Residue replacements in a nanobody against FeoA

The target was the ferrous iron uptake protein FeoA from Eubacteriales.

Target sequence: MRSPLSMVNRGRQVIIHQVEGCRKTKRHLEEMGFLPGTIVAVCQTSGGPMVVEVRGSKVMLGKSLAENIKVIHCCEREVGR

Starting nanobody, numbered sequentially rather than by an antibody scheme: QVQLQESGGGLVQAGGSLRLSCAASGTILSKYYVGWYRQAPGKQREWVAGIMSNGKIVYADFVKGRFTISRDNAKNTVFLQMNSLKPEDTAVYYCNRQGASGADAISPWGKGTQVTVSS

In silico complex, binder last:
């Protein structure tokens, strides 16, 4: 059930379960709003970076940052419609 | 306007149980992800559990089967049944409804309900 955010398809919603990485990486992601229990919507993917919506704001994440965010799928279709 | 009201907290001895309620007005909780969170003095707000619109339930690792989230759609209410309580569960408990985007991205935080577990 748990997967990295980097593997989530466009148009899906997920719940952040855990943020991994060194202390700097965790702090950086936390400052951008990526905390456990937060819903994230994947807006765009491009093979590397992705655009997600978290706490009402769109954020561009590089692949390595997105790999550090472990998520659980919501199975809802909420994006753009 | 969206309002979520937490209730059901109190003082209980370790090993005891409490049932928290999150009642909503101005929104339909079954259409959203609803999460329970807690905040102890001097600590950051910590995610506890959530229930998705499709009924799927998720828990934080520290819960370890002690808490059960549920939903009563007719009452527009989400519950947190807390069993085997420990002093470290002492906190103010909050619920929150989240959508993916727009003005419905996150509901306003309520006042919460105090849970105090004595040893």
């Amino acid at each position: 059930m748990r997967s990295p955010l980097s593997m989530v398809n466009r148009g899906r919603q997920v719940i952040i379960h855990q943020v991994e990485g060194c202390r700097k990486t965790k702090r950086h992601l936390e400052e951008m709003g990526f905390l456990p229990g937060t819903i994230v919507a994947v807006c765009q993917t491009s093979g590397g970076p992705m655009v997600v919506e978290v706490r009402g704001s769109k954020v561009m994440l590089g692949k390595s940052l997105a790999e550090n965010i472990k998520v659980i799928h919501c199975c809802e279709r909420e994006v753009g419609r | 306007q969206v309002q979520l009201q937490e209730s059901g907290g109190g003082l209980v001895q370790a090993g005891g149980s409490l049932r928290l309620s999150c009642a909503a007005s101005g929104t339909i909780l079954s259409k959203y992800y609803v999460g329970w969170y807690r905040q102890a003095p001097g600590k950051q707000r910590e995610w506890v559990a959530g229930i998705m619109s499709n009924g799927k339930i998720v828990y934080a690792d520290f819960v370890k089967g002690r808490f059960t989230i549920s939903r009563d759609n007719a009452k527009n209410t989400v519950f947190l049944q807390m069993n085997s309580l420990k002093p470290e569960d002492t906190a103010v408990y909050y619920c929150n409804r989240q959508g993916a985007s727009g003005a419905d991205a996150i509901s306003p935080w309520g006042k919460g309900t105090q849970v105090t577990v004595s040893s």

All structures and effects on binding described here were computed predictions, not measurements.

Step 1. The starting nanobody served as the first template. A100P changed a CDR3 alanine that rested against target Q13. Once it was introduced, predicted binding became neither tighter nor weaker. Proline kept that contact and reached target A41, and binder I106 met target R55, but these additions apparently counted for little, and the template stayed.

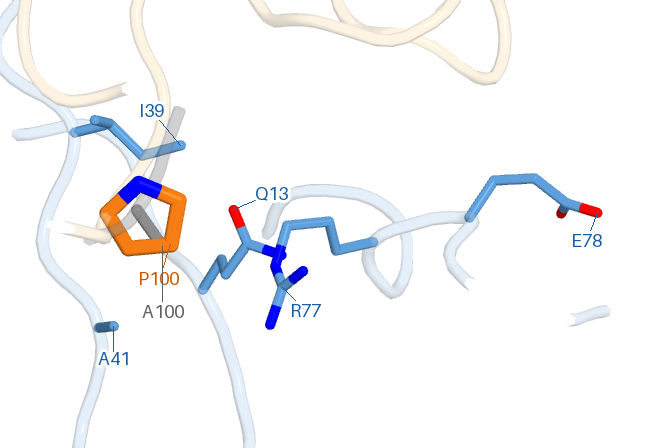
A100P near target Q13, I39 and A41, with the old side chain gray, the new one orange and target residues blue. Throughout, dashed lines are the polar contacts of just the one model drawn; the description keeps to bonds found in a majority of the models.

Step 2. S101Q lengthened a CDR3 residue that lay against target E53. Carrying it, the binder was predicted to bind like the template, which was retained. Glutamine only grazed target E53 and G56. New contacts from binder G102 and A105 may have been offset by binder M52 losing target H73.

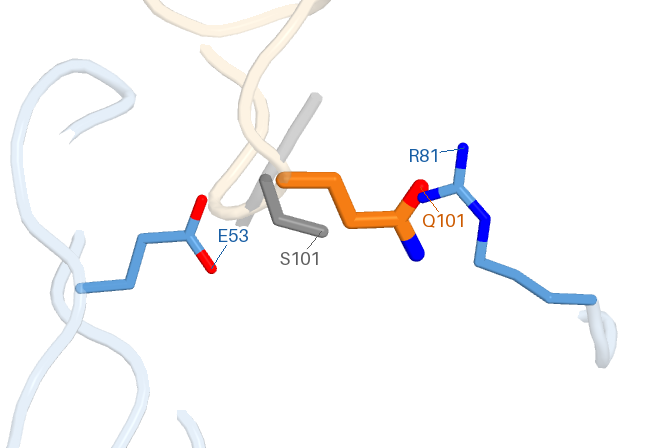
S101Q with target E53 and R81.

Step 3. Q98T shortened a CDR3 glutamine that hydrogen-bonded to the backbone of target G37 and I39. This variant bound worse in the prediction and was dropped. It could not be placed reliably on the target, so its contacts were unknown, but threonine was plausibly too short to reach the same backbone groups.

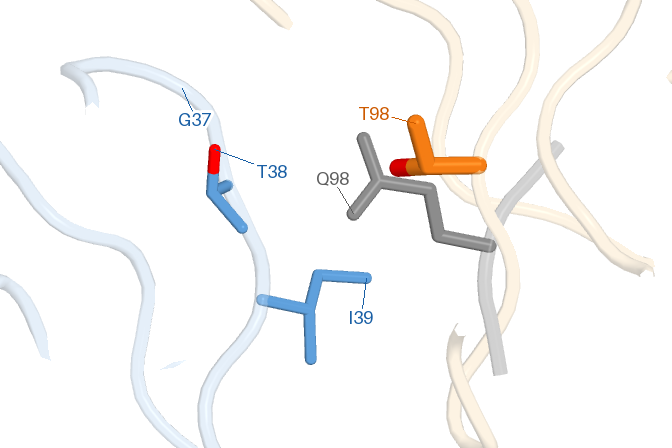
Q98T with target G37, T38 and I39.

Step 4. M52I/S53Y/A100P combined the proline with two CDR2 replacements. M52 had touched target I15, I72, H73 and C74, S53 had no stable partner, and A100 touched target Q13. Compared with the template, the combination was predicted to enhance affinity, and it became the new template. I52 kept only target C74, Y53 reached target C75, and P100 met target Q13 and A41. The backbone of binder G102 also bonded to target E53. Proline alone had been neutral, so the gain probably needed a CDR2 change, though neither was isolated.

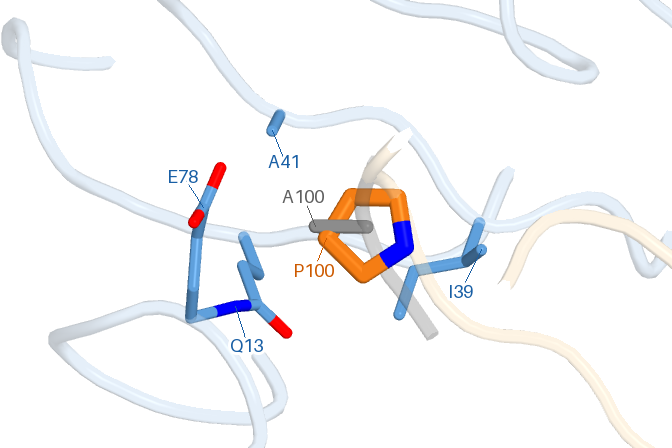
A100P with target Q13, I39, A41 and E78.

Step 5. A103G removed a CDR3 methyl group that had no lasting target contact. Once it was introduced, the nanobody became a weaker predicted binder, and the template stayed. G103 merely brushed target E53 and G56, binder G102 switched its hydrogen bond from the former to the latter, and binder Y33 gained contact with target I39. Glycine may have made the loop more flexible and costlier to order.

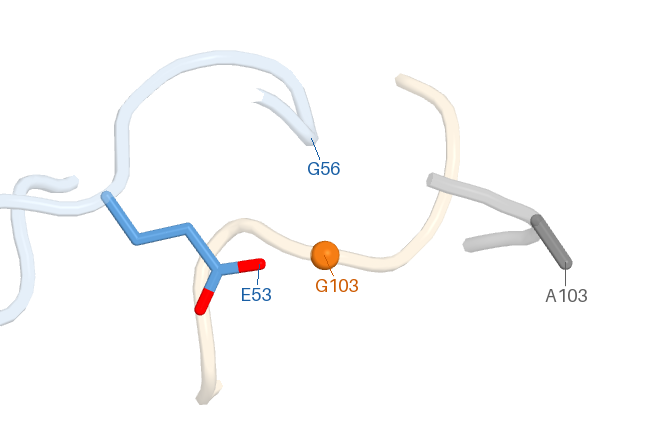
A103G near target E53 and G56, with the old binder laid onto the new pose.

Step 6. G99S added a side chain to a CDR3 glycine that grazed target I39. Carrying it, the binder was predicted to bind far better, and it became the template. Serine itself still only grazed that residue. However, binder Y33 and P100 now pressed against target I39, and Y33 hydrogen-bonded to the backbone of target G37, while the bond from binder G102 to target E53 disappeared. Serine allows fewer backbone conformations than glycine, so it probably helped by settling the loop and its neighbours.

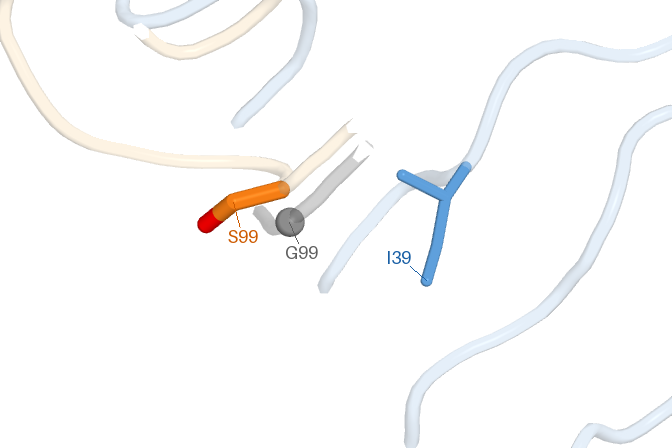
G99S with target I39.

Step 7. I52Y/P100Y/A105D altered three contact residues. In the new template, I52 touched target I15 and C74, and A105 touched target R55. P100 sat against target Q13, I39, V40 and A41, with a backbone hydrogen bond to target G56. The prediction for this variant was far worse binding, and it was discarded. No dependable bound arrangement emerged. The aromatic rings may have crowded the interface, but their effect could not be separated from that of the new charge.

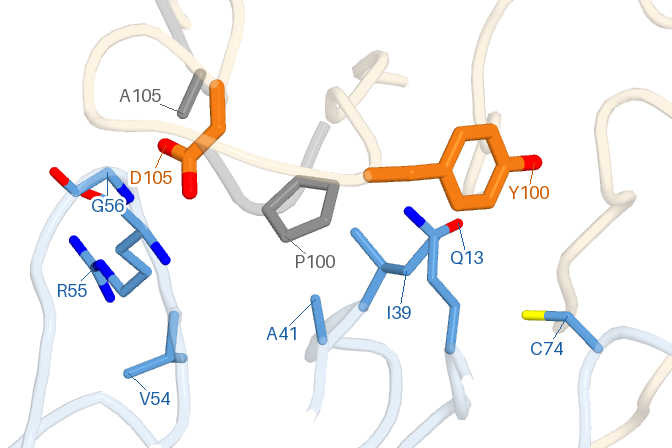
P100Y/A105D near target Q13, I39, A41 and R55, with the variant laid onto the earlier design's pose.

Step 8. Y53S/Q98E/P100A removed the tyrosine now hydrogen-bonded to target Q13, the glutamine bonded to target G37 and I39, and the proline beside target I39 to A41. Relative to the template, the set was predicted to reduce affinity greatly and was not kept. S53 had no stable partner and E98 lost the backbone bonds, whereas A100 retained most of proline's contacts. Charged glutamate cannot donate hydrogen bonds to backbone carbonyls as glutamine can, which probably contributed.

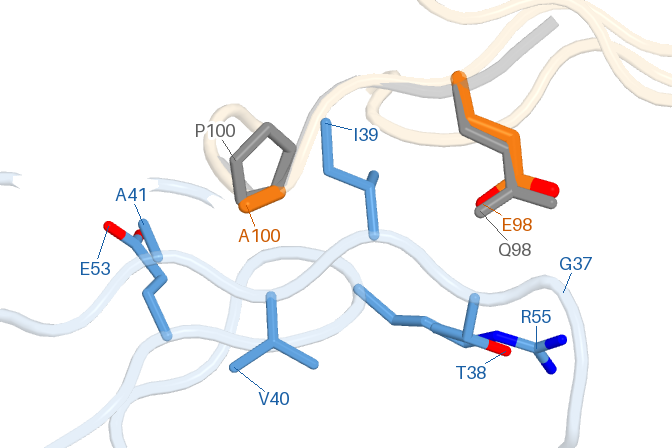
Q98E/P100A with target G37, T38, I39, V40 and A41.

Step 9. I52V/V58A/G102F trimmed the CDR2 residues covering target I15, C74 and I72, and enlarged a CDR3 glycine that skimmed target G56. Once these were introduced, predicted binding became far weaker, and the template stayed. F102 leaned on target G56, but V52 lost target I15 and A58 scarcely reached target I72. Binder Y53, K56 and Y59 lost their hydrogen bonds to the target, suggesting that CDR2 was less well seated.

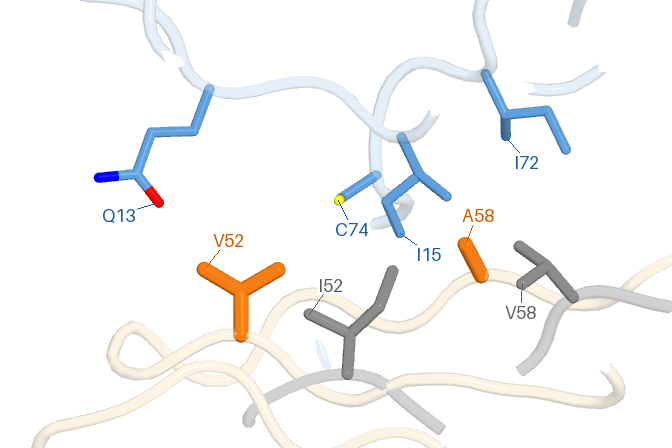
I52V/V58A with target Q13, I15, I72 and C74.

Step 10. Y53S/P100A/I106D replaced two partners of target Q13 and a CDR3 isoleucine lying against target R55. Carrying these, the binder was expected to bind far worse than the template and was set aside. D106 formed a salt bridge with target R55, but binder A105 lost that arginine, and neither S53 nor A100 engaged target Q13. A salt bridge must repay the cost of stripping water from its charges, and this one apparently could not cover the losses.

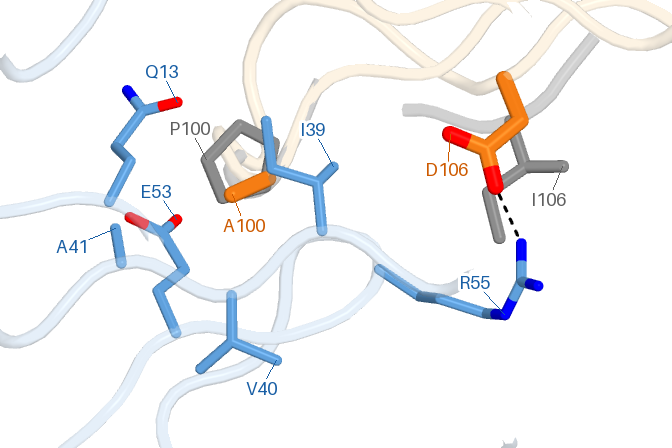
P100A/I106D with target Q13, I39, A41 and R55.

Step 11. Y53S/P100A/I106L repeated those reversions but put leucine in place of the isoleucine beside target R55. Here the modelled result was worse binding, and the template was retained. Neither S53 nor L106 held a steady contact, and A100 lacked proline's contact with target Q13. The loss was smaller than in step 10, which differed only at position 106, so aspartate seemed less suitable than leucine despite its salt bridge.

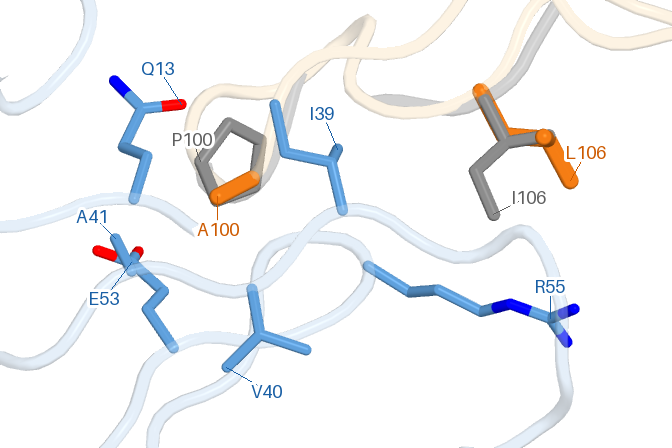
P100A/I106L with target Q13, I39, A41 and R55.

Step 12. S99K put a long, charged side chain where serine skimmed target I39. Compared with the template, it was predicted to reduce affinity and was dropped. Lysine made the same faint contact, while binder P100 lost target V40. Being stiffer than glycine was apparently not enough, and the loop probably also needed a small or uncharged residue here.

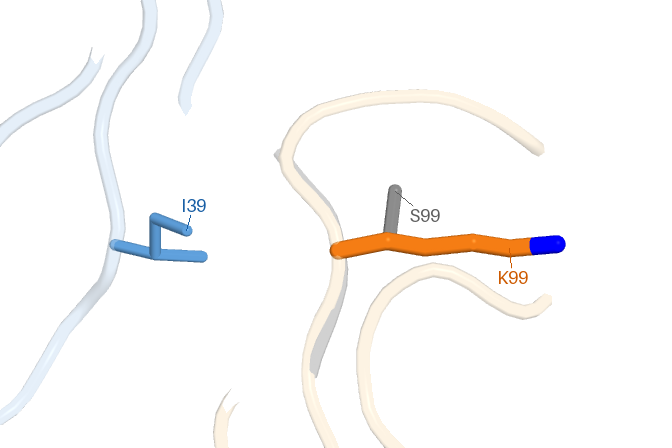
S99K with target I39.

Step 13. I52L/Y53S/A105G changed the isoleucine on target I15 and C74, the tyrosine bonded to target Q13, and the alanine on target R55. With these introduced, the nanobody became a far weaker predicted binder and was discarded. Of those contacts, only the one with target C74 survived. Binder N54 and Y59 also lost their hydrogen bonds to target C74 and H17, so loosening in both CDR2 and CDR3 may have added up.

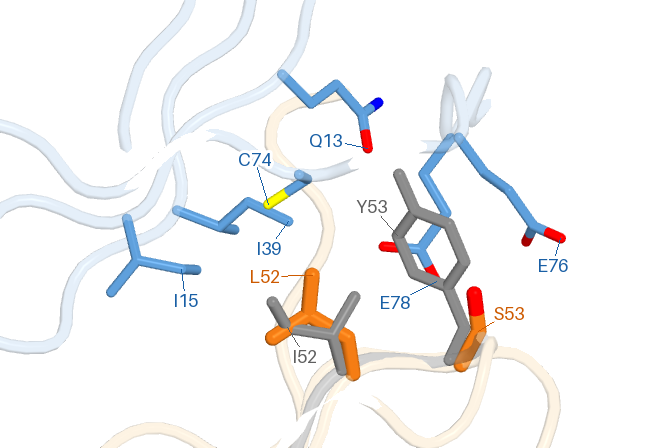
I52L/Y53S with target Q13, I15, C74, E76 and E78.

Step 14. I52L/P100A/S107A replaced the same isoleucine, the proline against target Q13 and I39 to A41, and a CDR3 serine with no stable partner. Carrying them, the binder was computed to bind far worse than the template, which stayed. L52 kept both target I15 and C74, but A100 lost target Q13, and the bonds from binder N54 and Y59 again vanished. A107 made no steady contact. Part of the cost therefore seemed to arise away from the replaced residues.

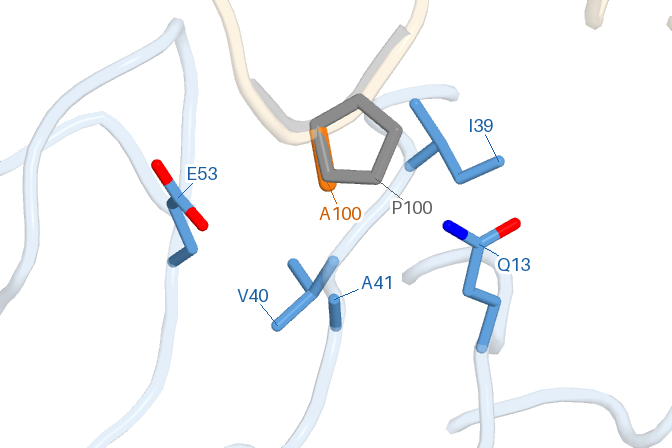
P100A with target Q13, I39, V40 and A41.

Step 15. I52L alone moved the branch point of the side chain touching target I15 and C74. This variant was predicted to bind worse and was not kept. Leucine held only target C74, which binder K56 now also touched, and binder Y59 lost its bond to target H17. That bond was missing from every L52 variant, suggesting that isoleucine's shape helped position CDR2.

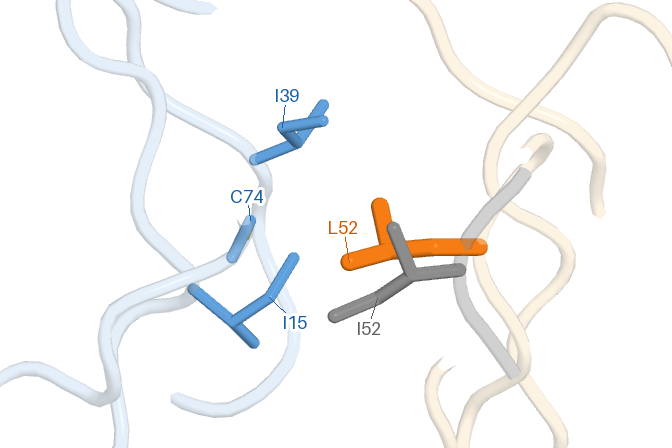
I52L with target I15, I39 and C74.

Step 16. I52R/K56L/P100H changed that isoleucine, a CDR2 lysine bonded to the backbone of target H73, and the proline on target I39 to A41. Against the template, the set was predicted to reduce affinity greatly and was discarded. R52 touched target I15 and L56 touched target C74, but H100 only brushed target Q13 and I39. Binder Y53, N54 and Y59 lost their hydrogen bonds. The larger, more polar residues at 52 and 100 probably fitted these mostly nonpolar patches poorly.

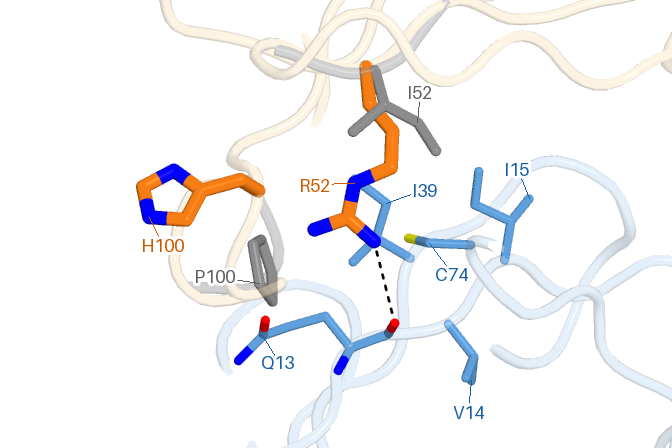
I52R/P100H near target Q13, I15, I39 and C74, with the old binder laid onto the new pose.

The best design was the template from step 6, M52I/S53Y/G99S/A100P, which was predicted to bind far better than the starting nanobody.

Final sequence: QVQLQESGGGLVQAGGSLRLSCAASGTILSKYYVGWYRQAPGKQREWVAGIIYNGKIVYADFVKGRFTISRDNAKNTVFLQMNSLKPEDTAVYYCNRQSPSGADAISPWGKGTQVTVSS

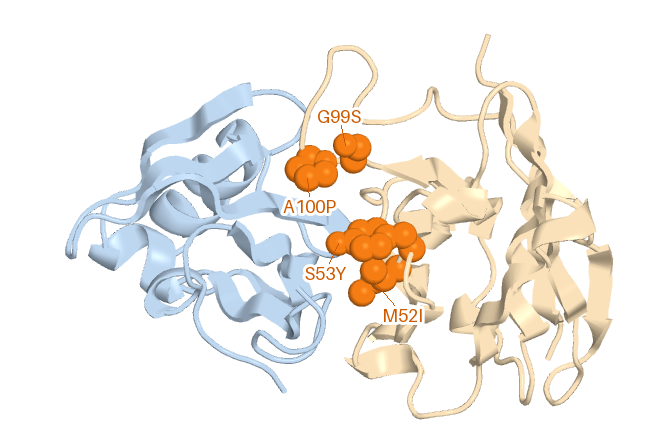
The final complex, with the target pale blue, the binder pale orange and side chains that differ from the start as orange spheres.

The predictions favored a binder that hydrogen-bonded to the target backbone at G37 and I39 and covered the nonpolar surface nearby. Binder Y33, Y37 and Q98 supplied those bonds, with glutamine's reach and donor group apparently important. In the framework, W47 lay against target H17, P36 and G37, and D61 paired with target R2. In CDR2, the favored arrangement had isoleucine rather than leucine at 52, valine at 58 against target I72, and hydrogen bonds from Y53, N54, K56 and Y59. In CDR3, serine at 99 gave the clearest single gain, and alanine was preferred to glycine at 103. Proline at 100 and the nonpolar A105 and I106 beside target R55 were supported, like Y53 and V58, only by combined replacements.

The predictions disfavored shortening Q98, putting lysine at 99, and combinations that placed bulky residues at 52 and 100 or acidic ones at 98, 105 or 106. Overall, they favored compact side chains that preserved the surrounding hydrogen bonds over replacements that added one contact at the expense of others.